Substitutions in a minibinder against enoyl-[acyl-carrier protein] reductase I

The target is enoyl-[acyl-carrier protein] reductase I.

Target sequence: MNEGGSFLSLTYIASEKAIPGYGGGMSSAKAQLESDTRTLAFEAGRKYGIRVNTISAGPLKSRAATAIGKSKEPGSRTFIEKAIDYSKANAPLAQDLYNDDVGNAGLFLLSPMARTITGITMYVDNGLHAMGMALDSASMVEEPVPESAKEPEMVSA

Starting minibinder sequence: MKKLKLLSREKVAEDTYVDRYIDEDDNRYIRLYFKDKLLVNISSSEPEVFDIGDKIIELLKEKGEIEETKENNQ

Structure prediction before any mutation:
């Protein structure tokens, strides 16, 4: 049996959740990729000792993409700009995601440290995949209570 | 079978090179070869895959998994 290598694919949460503005054909391809990861992990593992994994990456902020992808029109944002803003507002980790973050996870999966890990999809997305409801949805955000609308009799027991 | 178009080949160490491909469906591939064996395949239909792959190669060099070519090139 040949000495094994390590294979890595990149996918996106649209594989398993409807993401407005993301093409339906691309969503299906991502789901197929995640399924193929399991099948290839079996076949390549048995035949060659090759591990096969996928990272589901959140929206990545990059200096080059930010400079090129910015909308030239006021008030208009690209899909990736919207996705980045949504992730920062709604993920458990309220921060930007960079190529290096995915690179670090990829390095681990490709390294001997992951020798028993194959056939998985690992999320690298600040935890956004775990959220079932948007924190910044208008239906979830309460209007500030005006001071005059608060109950004046708070001292009753 | 999808046809792969080679976009670049870069020698990153004595027995190691990195190929970049695109296929007819705009999937992008980064493949690392050591002594002509395919050891690493990174692929995605997302355009960021080359940037992410470049960072992975950079990190592999930093950790000594790929010896940087300090070429005494002729």
């Amino acid at each position: 049996m040949n000495e094994g290598g390590s294979f890595l694919s990149l996918t996106y949460i649209a594989s398993e959740k409807a993401i407005p503005g993301y093409g339906g054909g691309m969503s299906s391809a991502k789901a197929q990729l995640e399924s193929d990861t399991r099948t290839l992990a079996f076949e390549a593992g048995r035949k060659y000792g090759i591990r096969v994994n996928t990272i589901s990456a959140g929206p990545l902020k990059s200096r080059a993409a930010t400079a090129i992808g910015k909308s030239k029109e006021p008030g208009s944002r690209t899909f990736i700009e919207k996705a980045i803003d949504y992730s920062k507002a709604n993920a458990p980790l309220a921060q930007d995601l960079y190529n290096d973050d995915v690179g670090n996870a990829g390095l681990f999966l490709l390294s001997p440290m992951a020798r028993t890990i194959t056939g998985i999809t690992m999320y690298v997305d600040n935890g956004l995949h775990a959220m079932g409801m948007a924190l910044d949805s208008a239906s979830m955000v309460e209007e500030p209570v005006p001071e005059s609308a608060k109950e004046p009799e708070m001292v009753s027991a | 079978m999808k046809k792969l178009k080679l976009l670049s080949r870069e020698k990153v160490a004595e027995d190691t090179y990195v190929d970049r491909y695109i296929d007819e469906d705009d999937n992008r591939y980064i493949r690392l070869y050591f002594k002509d064996k395919l050891l690493v395949n990174i692929s995605s239909s997302e355009p960021e895959v080359f940037d992410i792959g470049d960072k992975i190669i950079e990190l592999l060099k930093e950790k000594g998994e790929i010896e940087e070519t300090k070429e005494n090139n002729q």

Every structure and every effect on binding described here comes from computation, not from an experiment.

The first candidate, L38I+E48Y, is predicted to leave binding about where it was. The starting design has no reliably modelled position on the target, so there are no old contacts to compare. In the candidate, strand residue I38 rests against target F7, and Y48, in the binder's first helix, meets target S62. These contacts bring no evident advantage, and the starting sequence remains the working design.

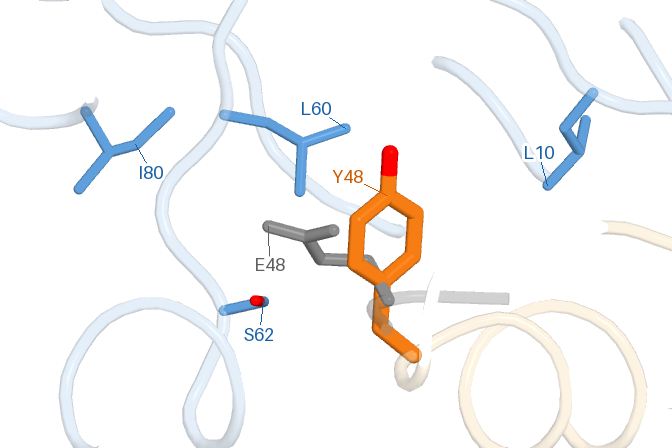
E48Y, with the old side chain in gray, the new one in orange, and target L10, L60, S62 and I80 in blue. The close-ups each come from a single predicted structure, whose polar contacts are dashed; the text counts only contacts that most of the models share.

The predicted effect of L39F on binding is neutral. It swaps an aliphatic side chain for an aromatic one in the binder's fourth strand, but the binder's placement stays uncertain with either, and the substitution is dropped.

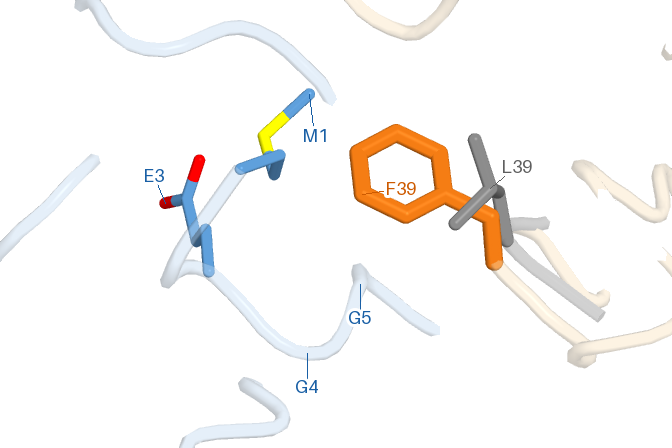
L39F beside target M1, E3, G4 and G5.

I52V+E71I is modelled as binding-neutral. V52, in the first helix, lies against target N99 and V102, while I71, in the second helix, finds no lasting partner for its added hydrophobic surface. Neither substitution is kept.

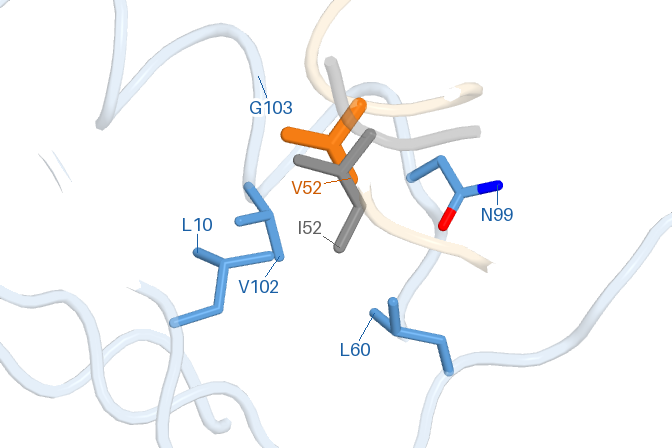
I52V with target L10, L60, N99, V102 and G103.

Predicted binding under V49L is improved. The binder now takes a defined position, with L49 of the first helix against L10 on a target strand. Leucine is one carbon larger than valine and reaches farther, which probably lets it close a hydrophobic contact. This candidate becomes the working design.

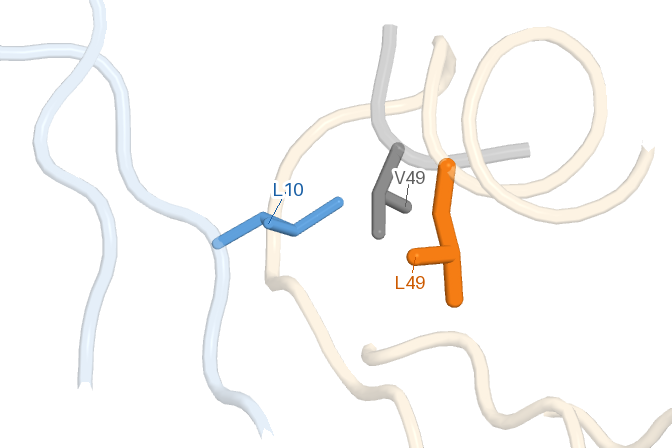
V49L next to target L10.

The computed effect of I52V on this working design is detrimental. I52 touches target L10, N99 and V102; valine keeps L10 and V102 but trades N99 for Y12. Farther along the helix, binder I56 loses its contact with target G106. Removing one carbon may shift how the helix sits in this background, and I52 stays.

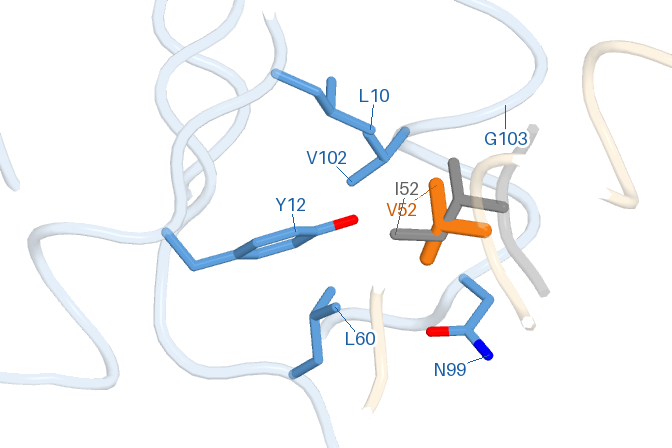
I52V among target L10, Y12, N99 and V102.

G53M is a large predicted loss for binding. G53, in the first helix, has no consistent contact with the target, yet with methionine there the binder can no longer be placed reliably. Lost contacts at this residue cannot explain that; one possibility is that the helix packs too closely here to admit a long side chain.

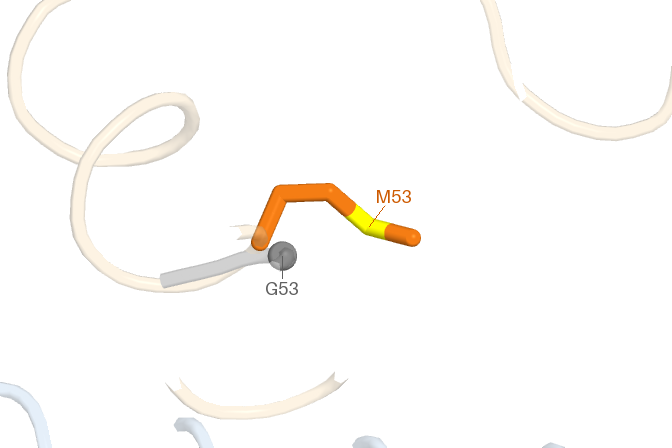
G53M, with no target residue near enough to be drawn.

Under I52V+G53M, modelled binding is severely impaired. The contacts of I52 with target L10, N99 and V102 give way to an uncertain binding mode. G53M does similar damage by itself, so it is the likely cause, and a smaller neighbor at position 52 does not compensate.

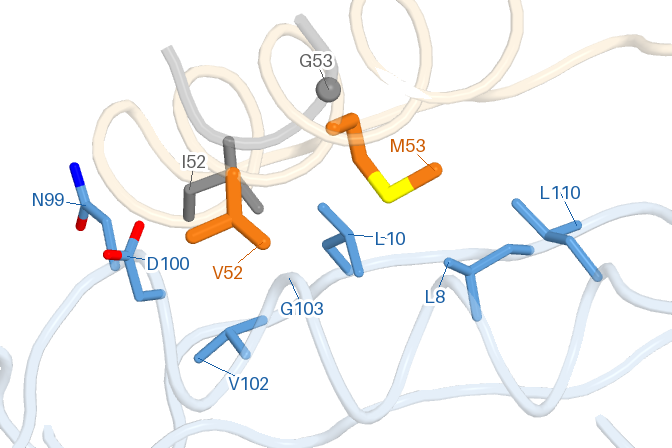
I52V+G53M laid onto the working design's pose, near target L8, L10, N99, V102 and L110.

The expected effect of N41P on binding is strongly detrimental. N41, in the fourth strand, forms backbone hydrogen bonds with target S6 and L8 and leans on target F7, whereas the proline candidate has no well-defined complex. Proline lacks an amide hydrogen and restricts the backbone, so it probably breaks the pairing between the binder's strand and the target's.

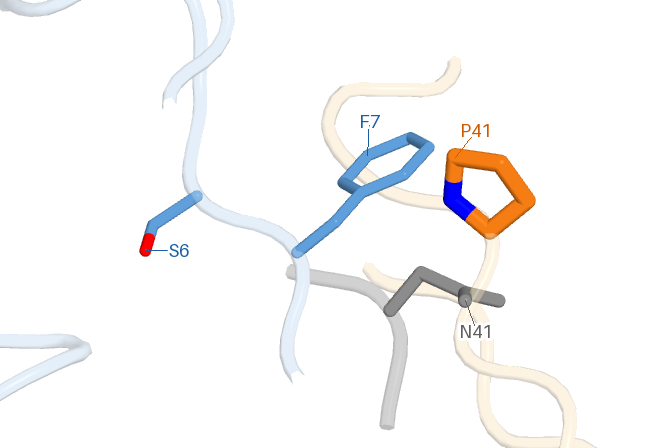
N41P overlaid on the working design's pose, with target S6 and F7.

V40T is a predicted loss for binding. V40, on the same strand, contacts target M1 and L110, and threonine retains only L110. The two side chains have nearly the same shape, so the likely cost is a hydroxyl replacing a methyl in hydrophobic surroundings. The working design still carries V49L alone.

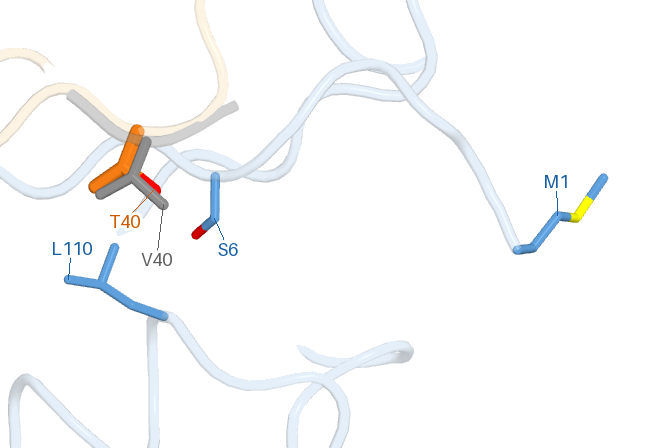
V40T with target M1, S6 and L110.

Computed binding under E46N+E48D is impaired. Loop residue E46 lies against target Y12, while N46 only grazes target L60. E48 forms a salt bridge with target R63, which the shorter D48 gives up for contact with target N99. Binder S45 gains a hydrogen bond to target K30, but binder I42 loses target L10. Reduced reach may be the problem, though this candidate cannot separate the two substitutions.

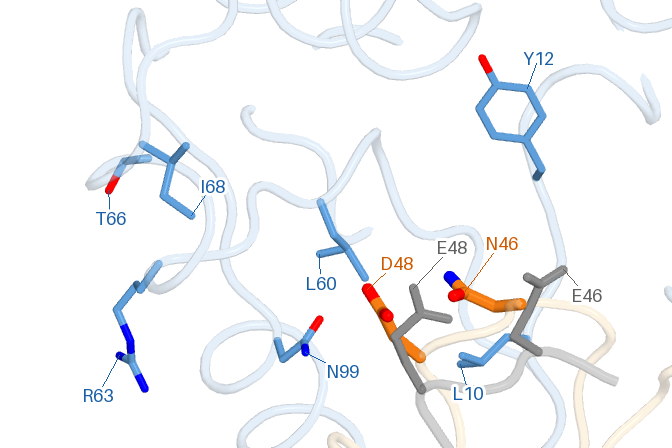
E46N+E48D with target residues including Y12, L60, R63 and N99.

The modelled effect of V40Q+L60M is very unfavorable. In the working design, V40 meets target M1 and L110, and binder L60, in the first helix, meets target L107; the candidate has no dependable placement. A polar glutamine at position 40 may suit this surface poorly, as threonine appears to, but the methionine could also contribute.

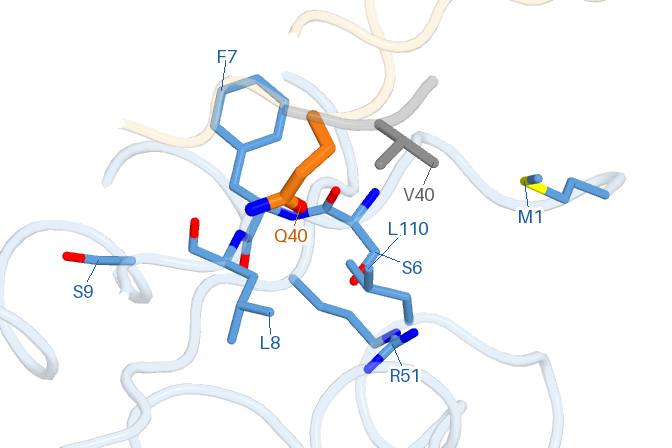
V40Q laid onto the working design's pose, near target M1, S6, L8 and L110.

V40Y+I52S is predicted to be binding-neutral. Y40 keeps target L110 and touches S6 in place of M1. S52 gives up target L10, stays against V102 and makes a hydrogen bond to N99. Elsewhere, binder K37 gains packing and a hydrogen bond to the backbone of target E3, and binder I42 reaches target L8. New contacts may offset the lost hydrophobic packing. The pair is not carried forward.

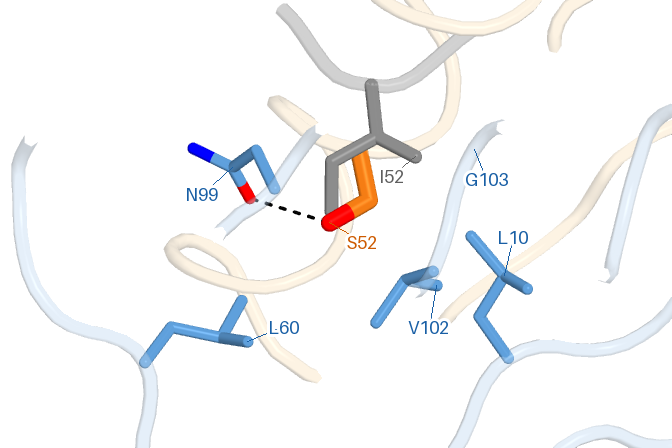
I52S with target L10, L60, N99, V102 and G103.

Predicted binding under E65K is preserved. E65, in the second helix, only brushes target M1 and P112, and lysine makes no persistent contact. The position seems too peripheral in this design for a charge reversal to matter, and E65 stays.

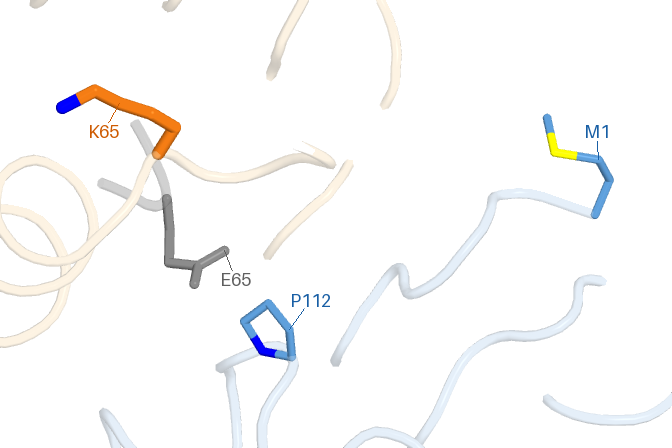
E65K near target M1 and P112.

The computed effect of E48W+I56H on binding is strongly detrimental. Beforehand, E48 pairs with target R63 and I56 sits over G103 and G106 on a target helix; afterward, the binder has no settled position. Glycines leave a shallow patch that an aliphatic side chain can cover, and a polar histidine ring may fit it badly. The bulky tryptophan and the lost salt bridge are also possible causes.

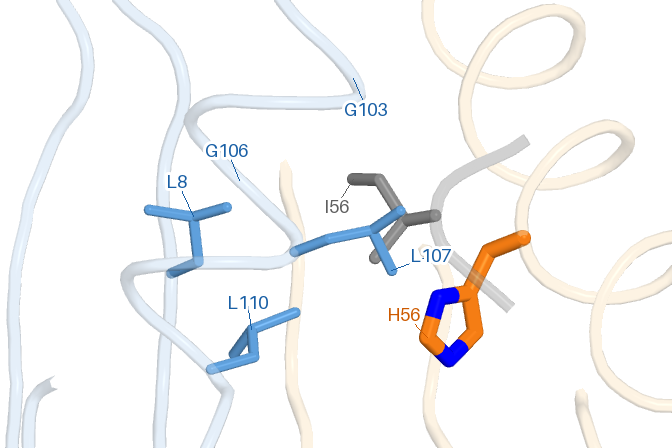
I56H with target L8, G103, G106, L107 and L110.

E46D is an expected loss for binding. Glutamate in this loop rests on target Y12, whereas aspartate holds no steady contact. Since the charge is unchanged, the extra methylene of glutamate probably matters for reaching the ring.

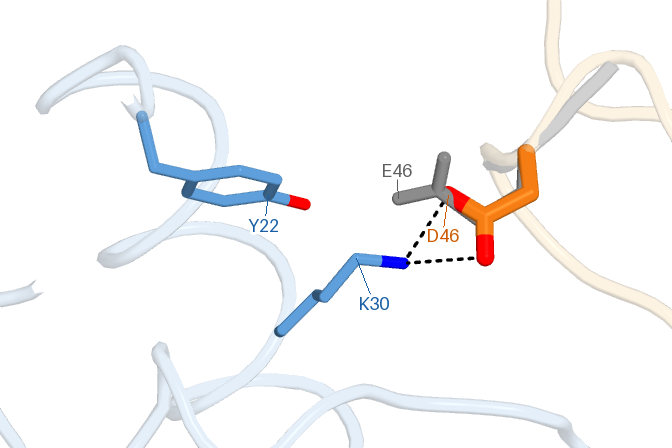
E46D, with the earlier binder laid onto the new pose, near target Y22 and K30.

Under I52V+T69I, predicted binding is greatly improved. V52 keeps the same target partners as isoleucine: L10, N99 and V102. In the second helix, T69 has no stable contact, while I69 lightly touches target L110 and P112. Binder E48 also gains target Y12, I56 gains target L10, and E65 gains target L107.

Because I52V alone is unfavorable in the same background, the difference points to T69I, at least alongside V52. Its own faint contacts hardly explain so large a gain, but a more hydrophobic residue here may help both helices settle against the target. Both substitutions join V49L in the working design.

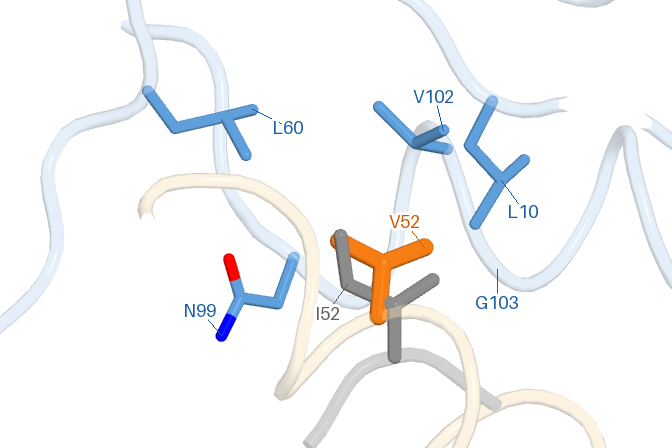
I52V beside target L10, L60, N99, V102 and G103.

The predicted effect of G53M on the new working design is strongly detrimental. G53 now sits just within reach of target L10, and methionine again leaves the complex poorly defined. The same result in both backgrounds supports the idea that this position has little room.

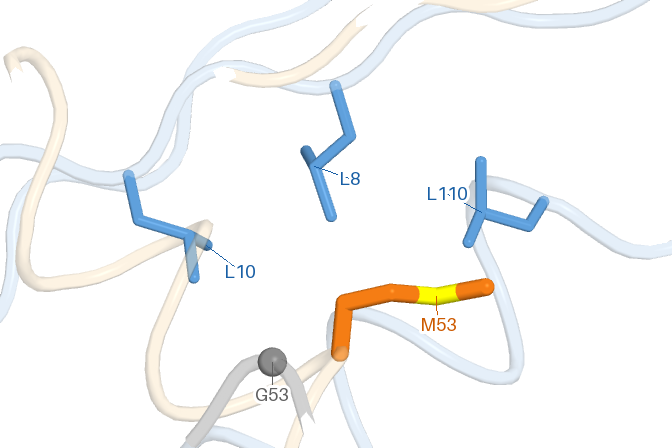
G53M overlaid on the working design's pose, with target L8, L10 and L110.

E48G is computed to be binding-neutral. In this design E48 lies against target Y12 without the earlier salt bridge, and glycine only skims target Y12 and L60. The side chain therefore seems to contribute little here. The working design keeps E48.

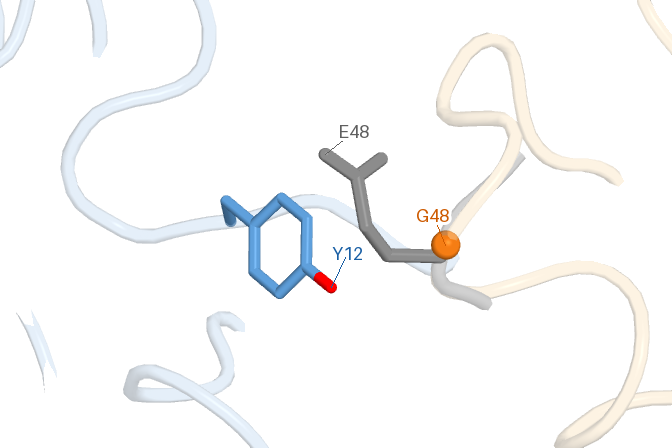
E48G next to target Y12.

Modelled binding under L49V is severely impaired. L49 spans target L10, T11 and Y12, while valine reaches only L10, and binder I56 loses its own contact with target L10. Together with the earlier V49L result, this suggests that leucine's reach helps hold the first helix against the target strand. L49 stays.

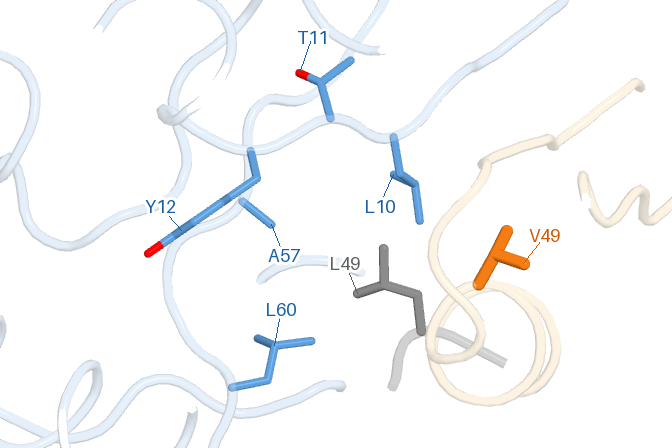
L49V with target L10, T11, Y12, A57 and L60.

The best design overall is the starting sequence with V49L+I52V+T69I. It has a confidently modelled interface and is predicted to bind far better than the start.

Final sequence: MKKLKLLSREKVAEDTYVDRYIDEDDNRYIRLYFKDKLLVNISSSEPELFDVGDKIIELLKEKGEIEEIKENNQ

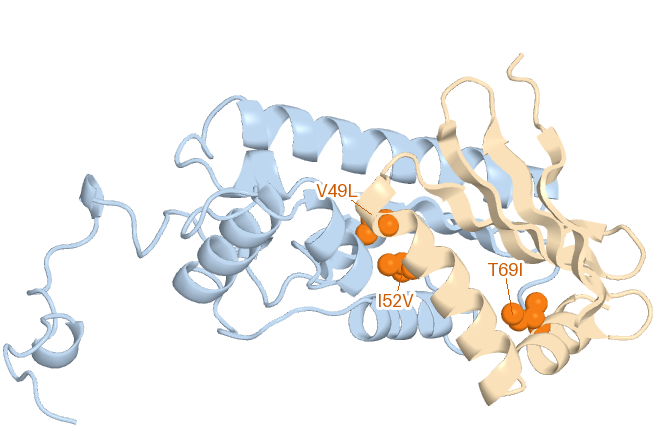
The whole final complex, with the target in pale blue, the binder in pale orange, and the side chains from V49L+I52V+T69I as orange spheres.

The predictions favor a binder that pairs a strand with the target and covers the adjacent hydrophobic surface with a helix. Binder L39, N41 and S43 make backbone hydrogen bonds along target S6, L8 and L10, so this stretch needs residues compatible with a regular strand. Beside them, nonpolar L38 covers target F7, and V40 and I42 cover target L110.

In the first helix, the predictions favor leucine at position 49 to reach target L10 through Y12, and glycine at 53. Aliphatic I56, L59 and L60 line the target helix around G103, G106 and L107, with a salt bridge from K55 to target D100 nearby, though none of these is varied alone. Position 52 depends on context, with valine favored when paired with isoleucine at 69. Glutamate is preferred at loop position 46, against target Y12, while positions 48 and 65 each tolerate a substantial change.

The changes the predictions disfavor are proline at 41, methionine at 53, shorter side chains at 46 or 49, and threonine at 40. V40Q+L60M and E48W+I56H are also best avoided, although the evidence against them applies only to the pairs.